Q: An arginine on one of the target's helices stands out, surrounded by acidic and hydrophobic side chains from a 94-residue minibinder. The target is kelch-like protein 41a isoform X1 from Adelges cooleyi, possibly just one domain of it.

Target sequence: MNNRSSLNREDAFIQRSIRMNEMRKYALCSTKPSLRNELVDFVLFNDNGDQVWGHLIVMASSCPAILELAESGSIERRLLLRNISAETLEQIVNSMYTGELHLTRDNVNNILTGAFELRMLHLQTRCLDFLENNFNVNREDLIRRCLG

Starting binder: SSSSSSELSSEELERIRRRLERVERRIEELKNADYDSDELLDESLDKAEELLEIAIEAREAGNEELARKALKAVKDLFEENADLFLEFFKEEQQ

Folding the sequences together gives this model.
Amino acid sequence: MNNRSSLNREDAFIQRSIRMNEMRKYALCSTKPSLRNELVDFVLFNDNGDQVWGHLIVMASSCPAILELAESGSIERRLLLRNISAETLEQIVNSMYTGELHLTRDNVNNILTGAFELRMLHLQTRCLDFLENNFNVNREDLIRRCLG
Amino acid sequence: SSSSSSELSSEELERIRRRLERVERRIEELKNADYDSDELLDESLDKAEELLEIAIEAREAGNEELARKALKAVKDLFEENADLFLEFFKEEQQ
């Protein structure tokens, strides 16, 4: 195994990740009107039929549940999130573009539910940290509740 | 109030259009290149980034059609190389 080749691949991987993340933010934040709603091709929806549209390539890059759907060869371009408010649905989807999501006492529990359904580990961790720091709750109990 | 301001705006849009056409030609050339997966990913990211710059520039210049055309080219580029990008995302998410 070539050690120099292995190090070069790791550096290149990191640079590609940085570039991809910047492209997502650049596309959303740089124009008026926003490019955000142009050529949408994937939708997240909830039990009430509320919908938030996005782009498969962006959402798969941020969300393992959507990536797995795309990799499976499925033609399905929609994903149901259970027990998620319309506001939370929009907040989670927008965070896939911006990399930012503001946690509050009012939204953290619903966002945590969505983060588990989407298997977004970083967002799960942020929500769990917020809950432990602000509500004196046990992390293992929270995880058990979200897993069912 | 300069009469040359309208001509500069038209020249700017034509420059953007020619830049888009050049990038689209380079993307077509990628299909014929003997690249490995890493090289193709790097080239595809280069082209996607430039197309997004073009889309934003065209939108800021007030040409919605040109901006949408550049965005369509980004979407087509990702779809043409979908397996490549999805595998990269899978590695990134680990």

How do they meet?

A: That arginine is Arg16. The binder's second and third helices lie against it and across neighboring target helices and loops. All structures and effects of edits here are computed predictions, not measurements.

Q: The first mutant changes binder Asp38 to Tyr and Leu52 to Tyr. What happens?

A: Both sit on the second helix, where Asp38 forms a salt bridge with target Arg16 and Leu52 rests against target Met23. Predicted binding is far weaker, and no reliable pose emerges. The rings may be too bulky, but neither can be blamed alone. The starting design remains the current lead.

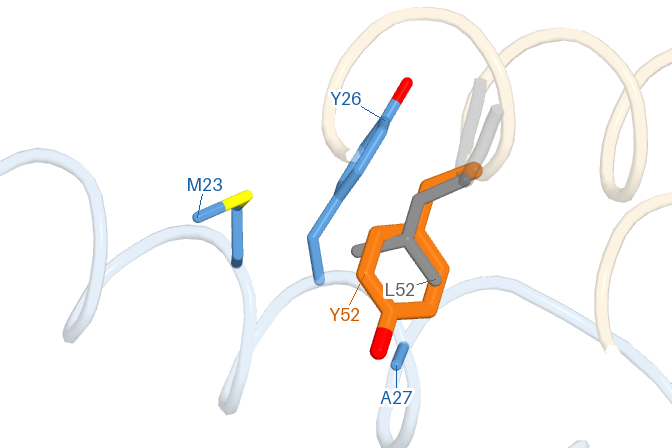
Binder Leu52 to Tyr, overlaid on the earlier pose, with the old side chain gray, the new one orange, and target Met23, Tyr26 and Ala27 blue. Each close-up shows one of several predicted models, with close polar atoms joined by dashes; some don't hold up in repeat predictions, and the text doesn't count them.

Q: What about Asp46 to Trp with Glu91 to Val?

A: Asp46 pairs with target Arg19, while Glu91, on the third helix, touches target Phe13. This mutant ranks about the same and is not kept. Each new side chain lies against the old partner, suggesting that nonpolar contact can stand in for these acids.

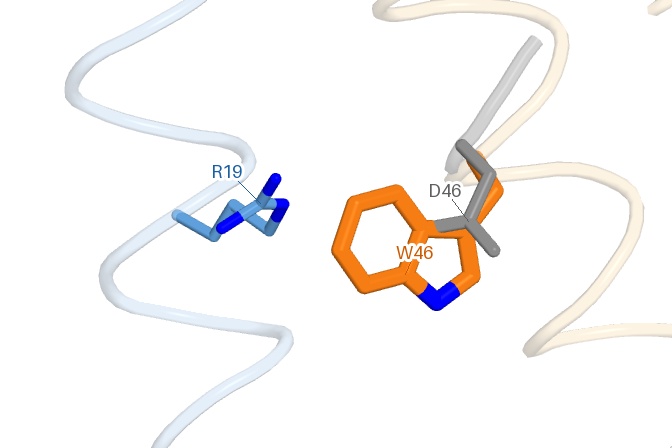
Binder Asp46 to Trp beside target Arg19.

Q: And Arg59 to Lys, on the second helix?

A: Arg59 reaches a target loop, hydrogen bonding to the Pro33 backbone, touching Pro33 and Leu35, and pairing with Glu38. Predicted affinity is essentially unchanged, so arginine stays. Lysine retains only the Pro33 packing and the salt bridge, which may be enough here.

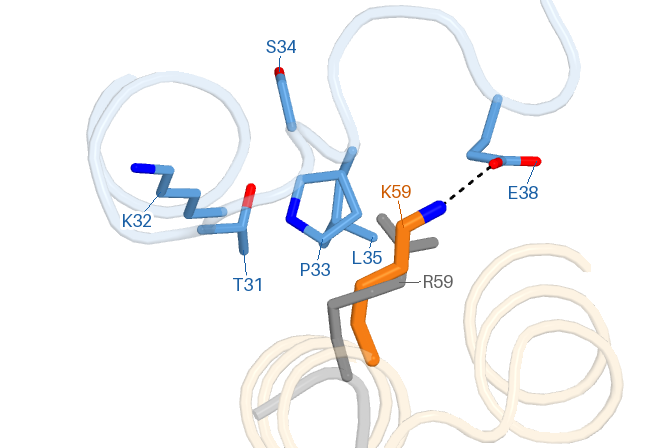
Binder Arg59 to Lys with target Thr31 through Leu35 and Glu38.

Q: What does Ala48 to Leu do?

A: Ala48, on the second helix, only grazes target Met23. The edit is predicted to strengthen binding, and this mutant becomes the current lead. Leucine reaches target Met20 and Ile57, probably filling hydrophobic space that alanine leaves open. Nearby, binder Leu45 gains target Met20, while binder Phe78 trades it for target Leu56.

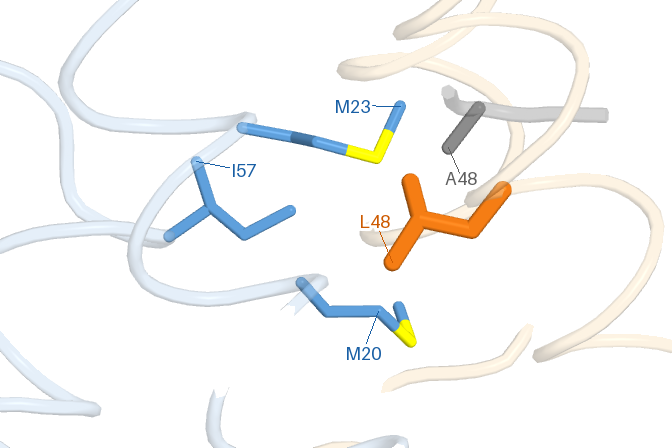
Binder Ala48 to Leu among target Met20, Met23 and Ile57.

Q: How does Gln93 to Asn fare?

A: Near the binder's end, Gln93 hydrogen bonds to the backbone of target Ala60 and Ser61 and leans on target Pro64. Predicted affinity decreases, so glutamine stays. Asparagine keeps only the Ser61 bond; being one carbon shorter, it probably cannot place its amide as well.

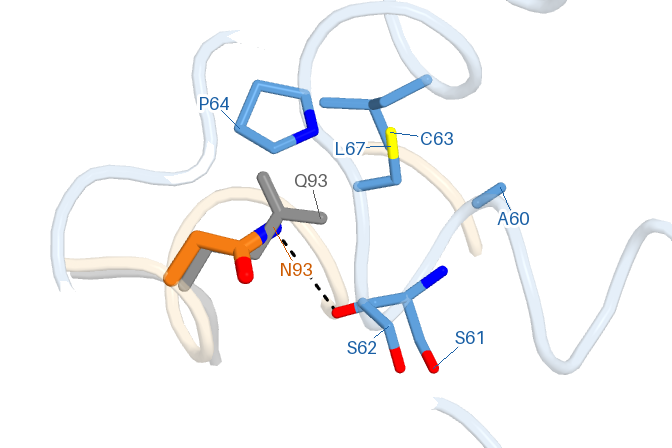
Binder Gln93 to Asn with target Ala60 through Pro64 and Leu67.

Q: Suppose Asp42 goes to Glu and Leu52 to Ile?

A: In the current lead, Asp42 just brushes target Arg16, and Leu52 contacts target Met23. The pair is computed to be unfavorable and is dropped. Glu42 bridges to target Arg16 and Arg19, and Ile52 adds target Tyr26, but the pose shifts, bringing binder Glu49 near target Glu22. That repulsion may offset the gains, though the edits' effects cannot be separated.

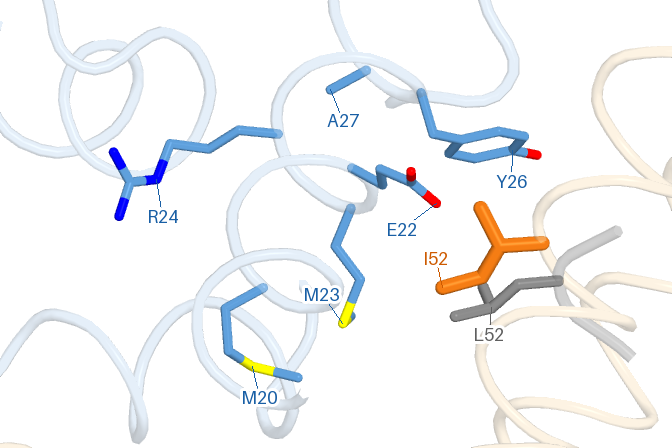
Binder Leu52 to Ile near target Met20, Glu22, Met23 and Tyr26.

Q: What follows from Leu45 to Ala?

A: Leu45, on the second helix, lies against target Arg16 and Met20. Predicted binding is much weaker, and the current lead stands. Alanine hardly reaches Met20 and loses Arg16, so this position seems to need enough bulk to cover the methionine and the arginine's hydrocarbon stem.

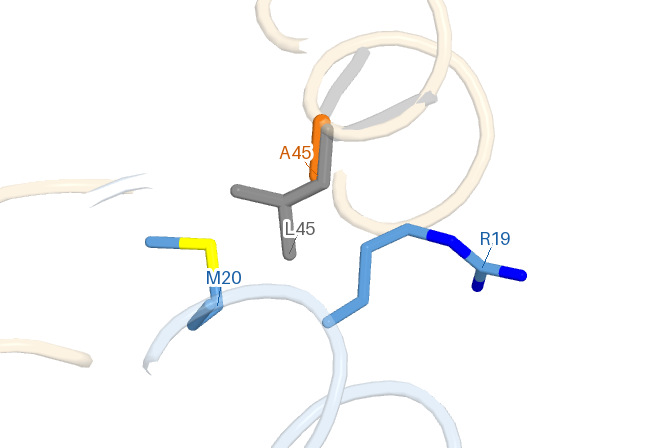
Binder Leu45 to Ala by target Arg19 and Met20, with the old binder overlaid on the new pose.

Q: And Glu53 to Lys together with Lys90 to Glu?

A: Glu53 touches target Met23; Lys90, on the third helix, touches target Leu67 and pairs with target Glu71. The combination is computed to be roughly neutral and is not adopted. Lys53 finds no stable partner, and Glu90 sits near the like-charged Glu71. Binder Phe89 gains Leu67, but the contacts do not really explain the tolerance.

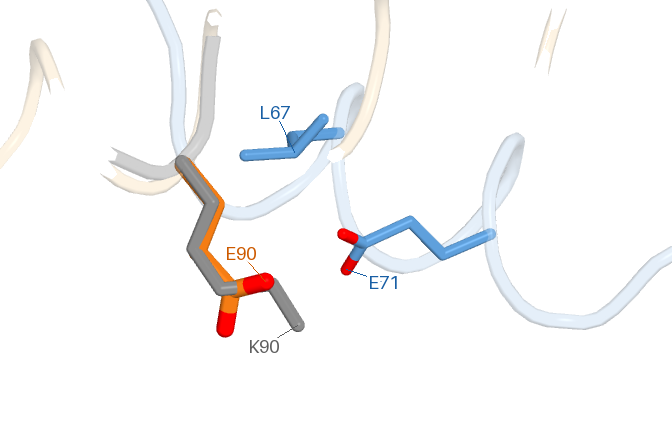
Binder Lys90 to Glu beside target Leu67 and Glu71.

Q: What about its neighbor, Phe89 to Leu?

A: The ring sits against target Ile57, Ala60 and Ser61. This mutant ranks far lower and is set aside. Leucine touches target Met20, Ile57, Ser61 and Leu67, but the binder moves and its Leu48 loses both Met20 and Ile57. The ring may hold the helices in register.

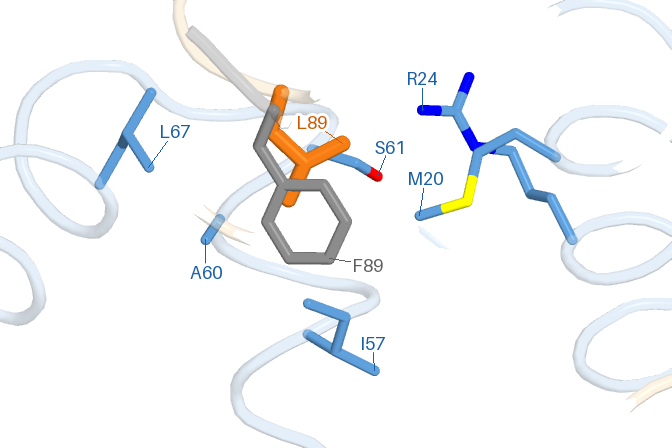
Binder Phe89 to Leu among target Met20, Ile57, Ala60, Ser61 and Leu67.

Q: How does Leu52 to Gln compare?

A: Leu52 covers target Met23. The edit is predicted to weaken binding greatly, so leucine stays. Glutamine contacts target Ala27 instead, and binder Leu48 again loses its partners. A polar amide probably suits this patch poorly; the tyrosine and isoleucine mutants hint that shape matters too, though each carries a second edit.

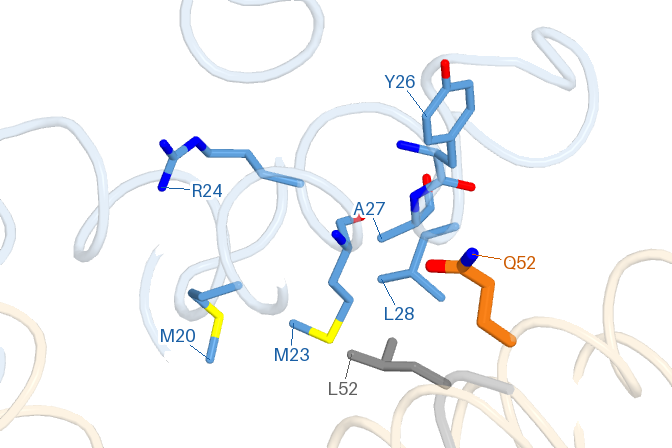
Binder Leu52 to Gln near target Met20, Met23, Tyr26 and Ala27.

Q: What happens with Phe78 to Leu?

A: From the middle of the third helix, Phe78 presses on target Leu56 and Ile57. Predicted affinity decreases sharply, and the edit is discarded. There is no dependable pose to inspect, but leucine may be too small to span this hydrophobic surface.

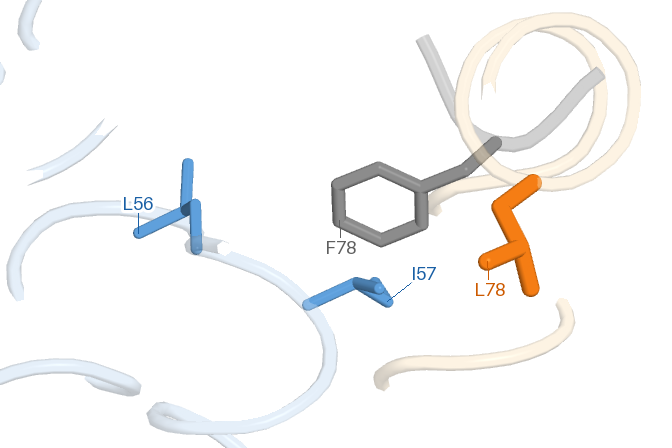
Binder Phe78 to Leu with target Leu56 and Ile57.

Q: And Glu91 to Pro?

A: Glu91 rests on target Phe13. The edit is computed to be strongly unfavorable and is not kept. No trustworthy pose results. Since valine is tolerated here in a paired mutant, the likely cause is the backbone: proline lacks the amide hydrogen that a helix relies on.

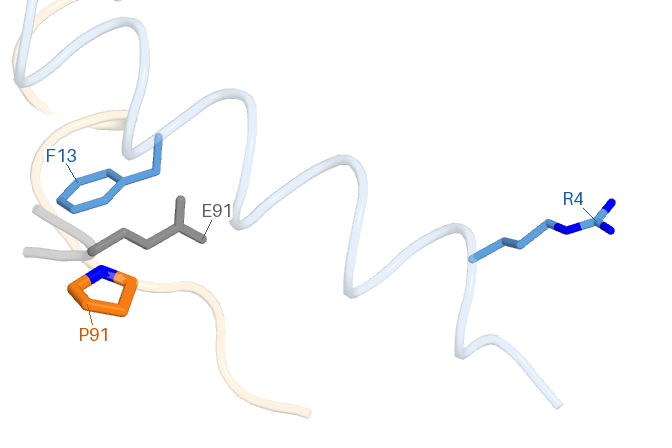
Binder Glu91 to Pro with target Arg4 and Phe13.

Q: What does Leu86 to Ser change?

A: Leu86, on the third helix, nestles against target Leu67, Ala70 and Glu71. The mutant ranks lower, leaving the current lead in place. Serine touches and hydrogen bonds to Glu71 alone, which apparently does not repay the lost hydrophobic cover.

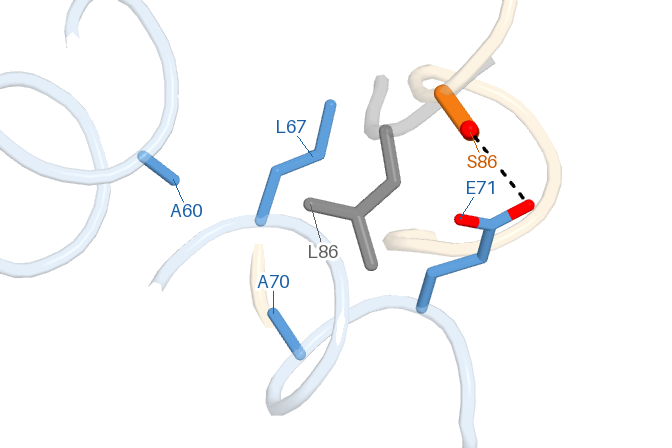
Binder Leu86 to Ser near target Ala60, Leu67, Ala70 and Glu71.

Q: What about Leu45 to Ile with Lys75 to Gln?

A: Leu45 contacts target Arg16 and Met20; Lys75, on the third helix, touches target Leu39 and forms a salt bridge with target Asp41. Predicted affinity increases, making this the current lead. Ile45 keeps both partners and adds target Arg19, while Gln75 hydrogen bonds to Asp41 and the Leu39 backbone. Binder Asp38, Leu41 and Phe88 also pick up Arg16. Closer packing, the hydrogen bonds or both could be responsible.

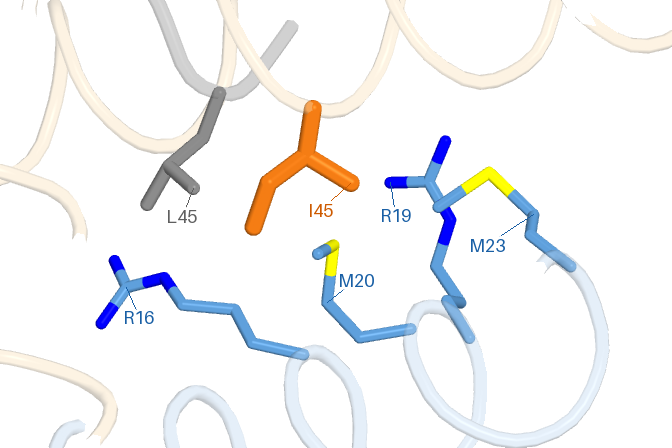
Binder Leu45 to Ile among target Arg16, Arg19, Met20 and Met23.

Q: On this background, what does Gln93 to Asn do?

A: Gln93 still holds the backbone of target Ala60 and Ser61 and touches target Pro64. Predicted binding is weaker, so the edit is dropped. Asparagine now merely skims target Ser61 and Leu67, again suggesting that reach matters.

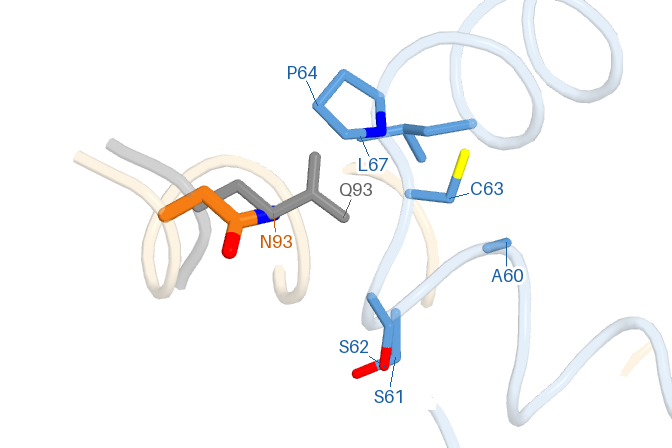
Binder Gln93 to Asn alongside target Ala60 through Pro64 and Leu67.

Q: Which design comes out best overall?

A: The one carrying Ala48 to Leu, Leu45 to Ile and Lys75 to Gln. It ranks far higher than the start, with a confidently predicted interface.

Final binder: SSSSSSELSSEELERIRRRLERVERRIEELKNADYDSDELLDESIDKLEELLEIAIEAREAGNEELARKALKAVQDLFEENADLFLEFFKEEQQ

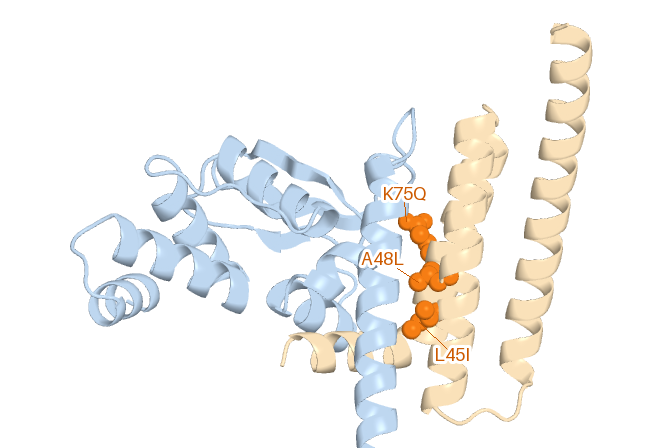
The final complex, with the target pale blue, the binder pale orange, and side chains that differ from the start as orange spheres.

Q: So what does this target want from a binder?

A: The predictions favor a well-fitted hydrophobic center over target Met20, Met23, Leu56 and Ile57. On the binder, that means a sizable aliphatic side chain such as Ile45, leucines at 48 and 52, and the rings of Phe78 and Phe89, with Leu86 extending the cover to target Leu67 and Ala70.

Around that center they favor polar groups with reach: binder Gln93 for the target backbone at Ala60 and Ser61, and possibly binder Gln75 for target Leu39 and Asp41. Binder acids face target Arg16 and Arg19, and binder Arg59 faces target Glu38, though the salt bridges from binder positions 46 and 90 appear replaceable.

They disfavor shrinking the hydrophobic anchors, making binder position 52 or 86 polar, shortening Gln93, or placing proline in the helix at 91.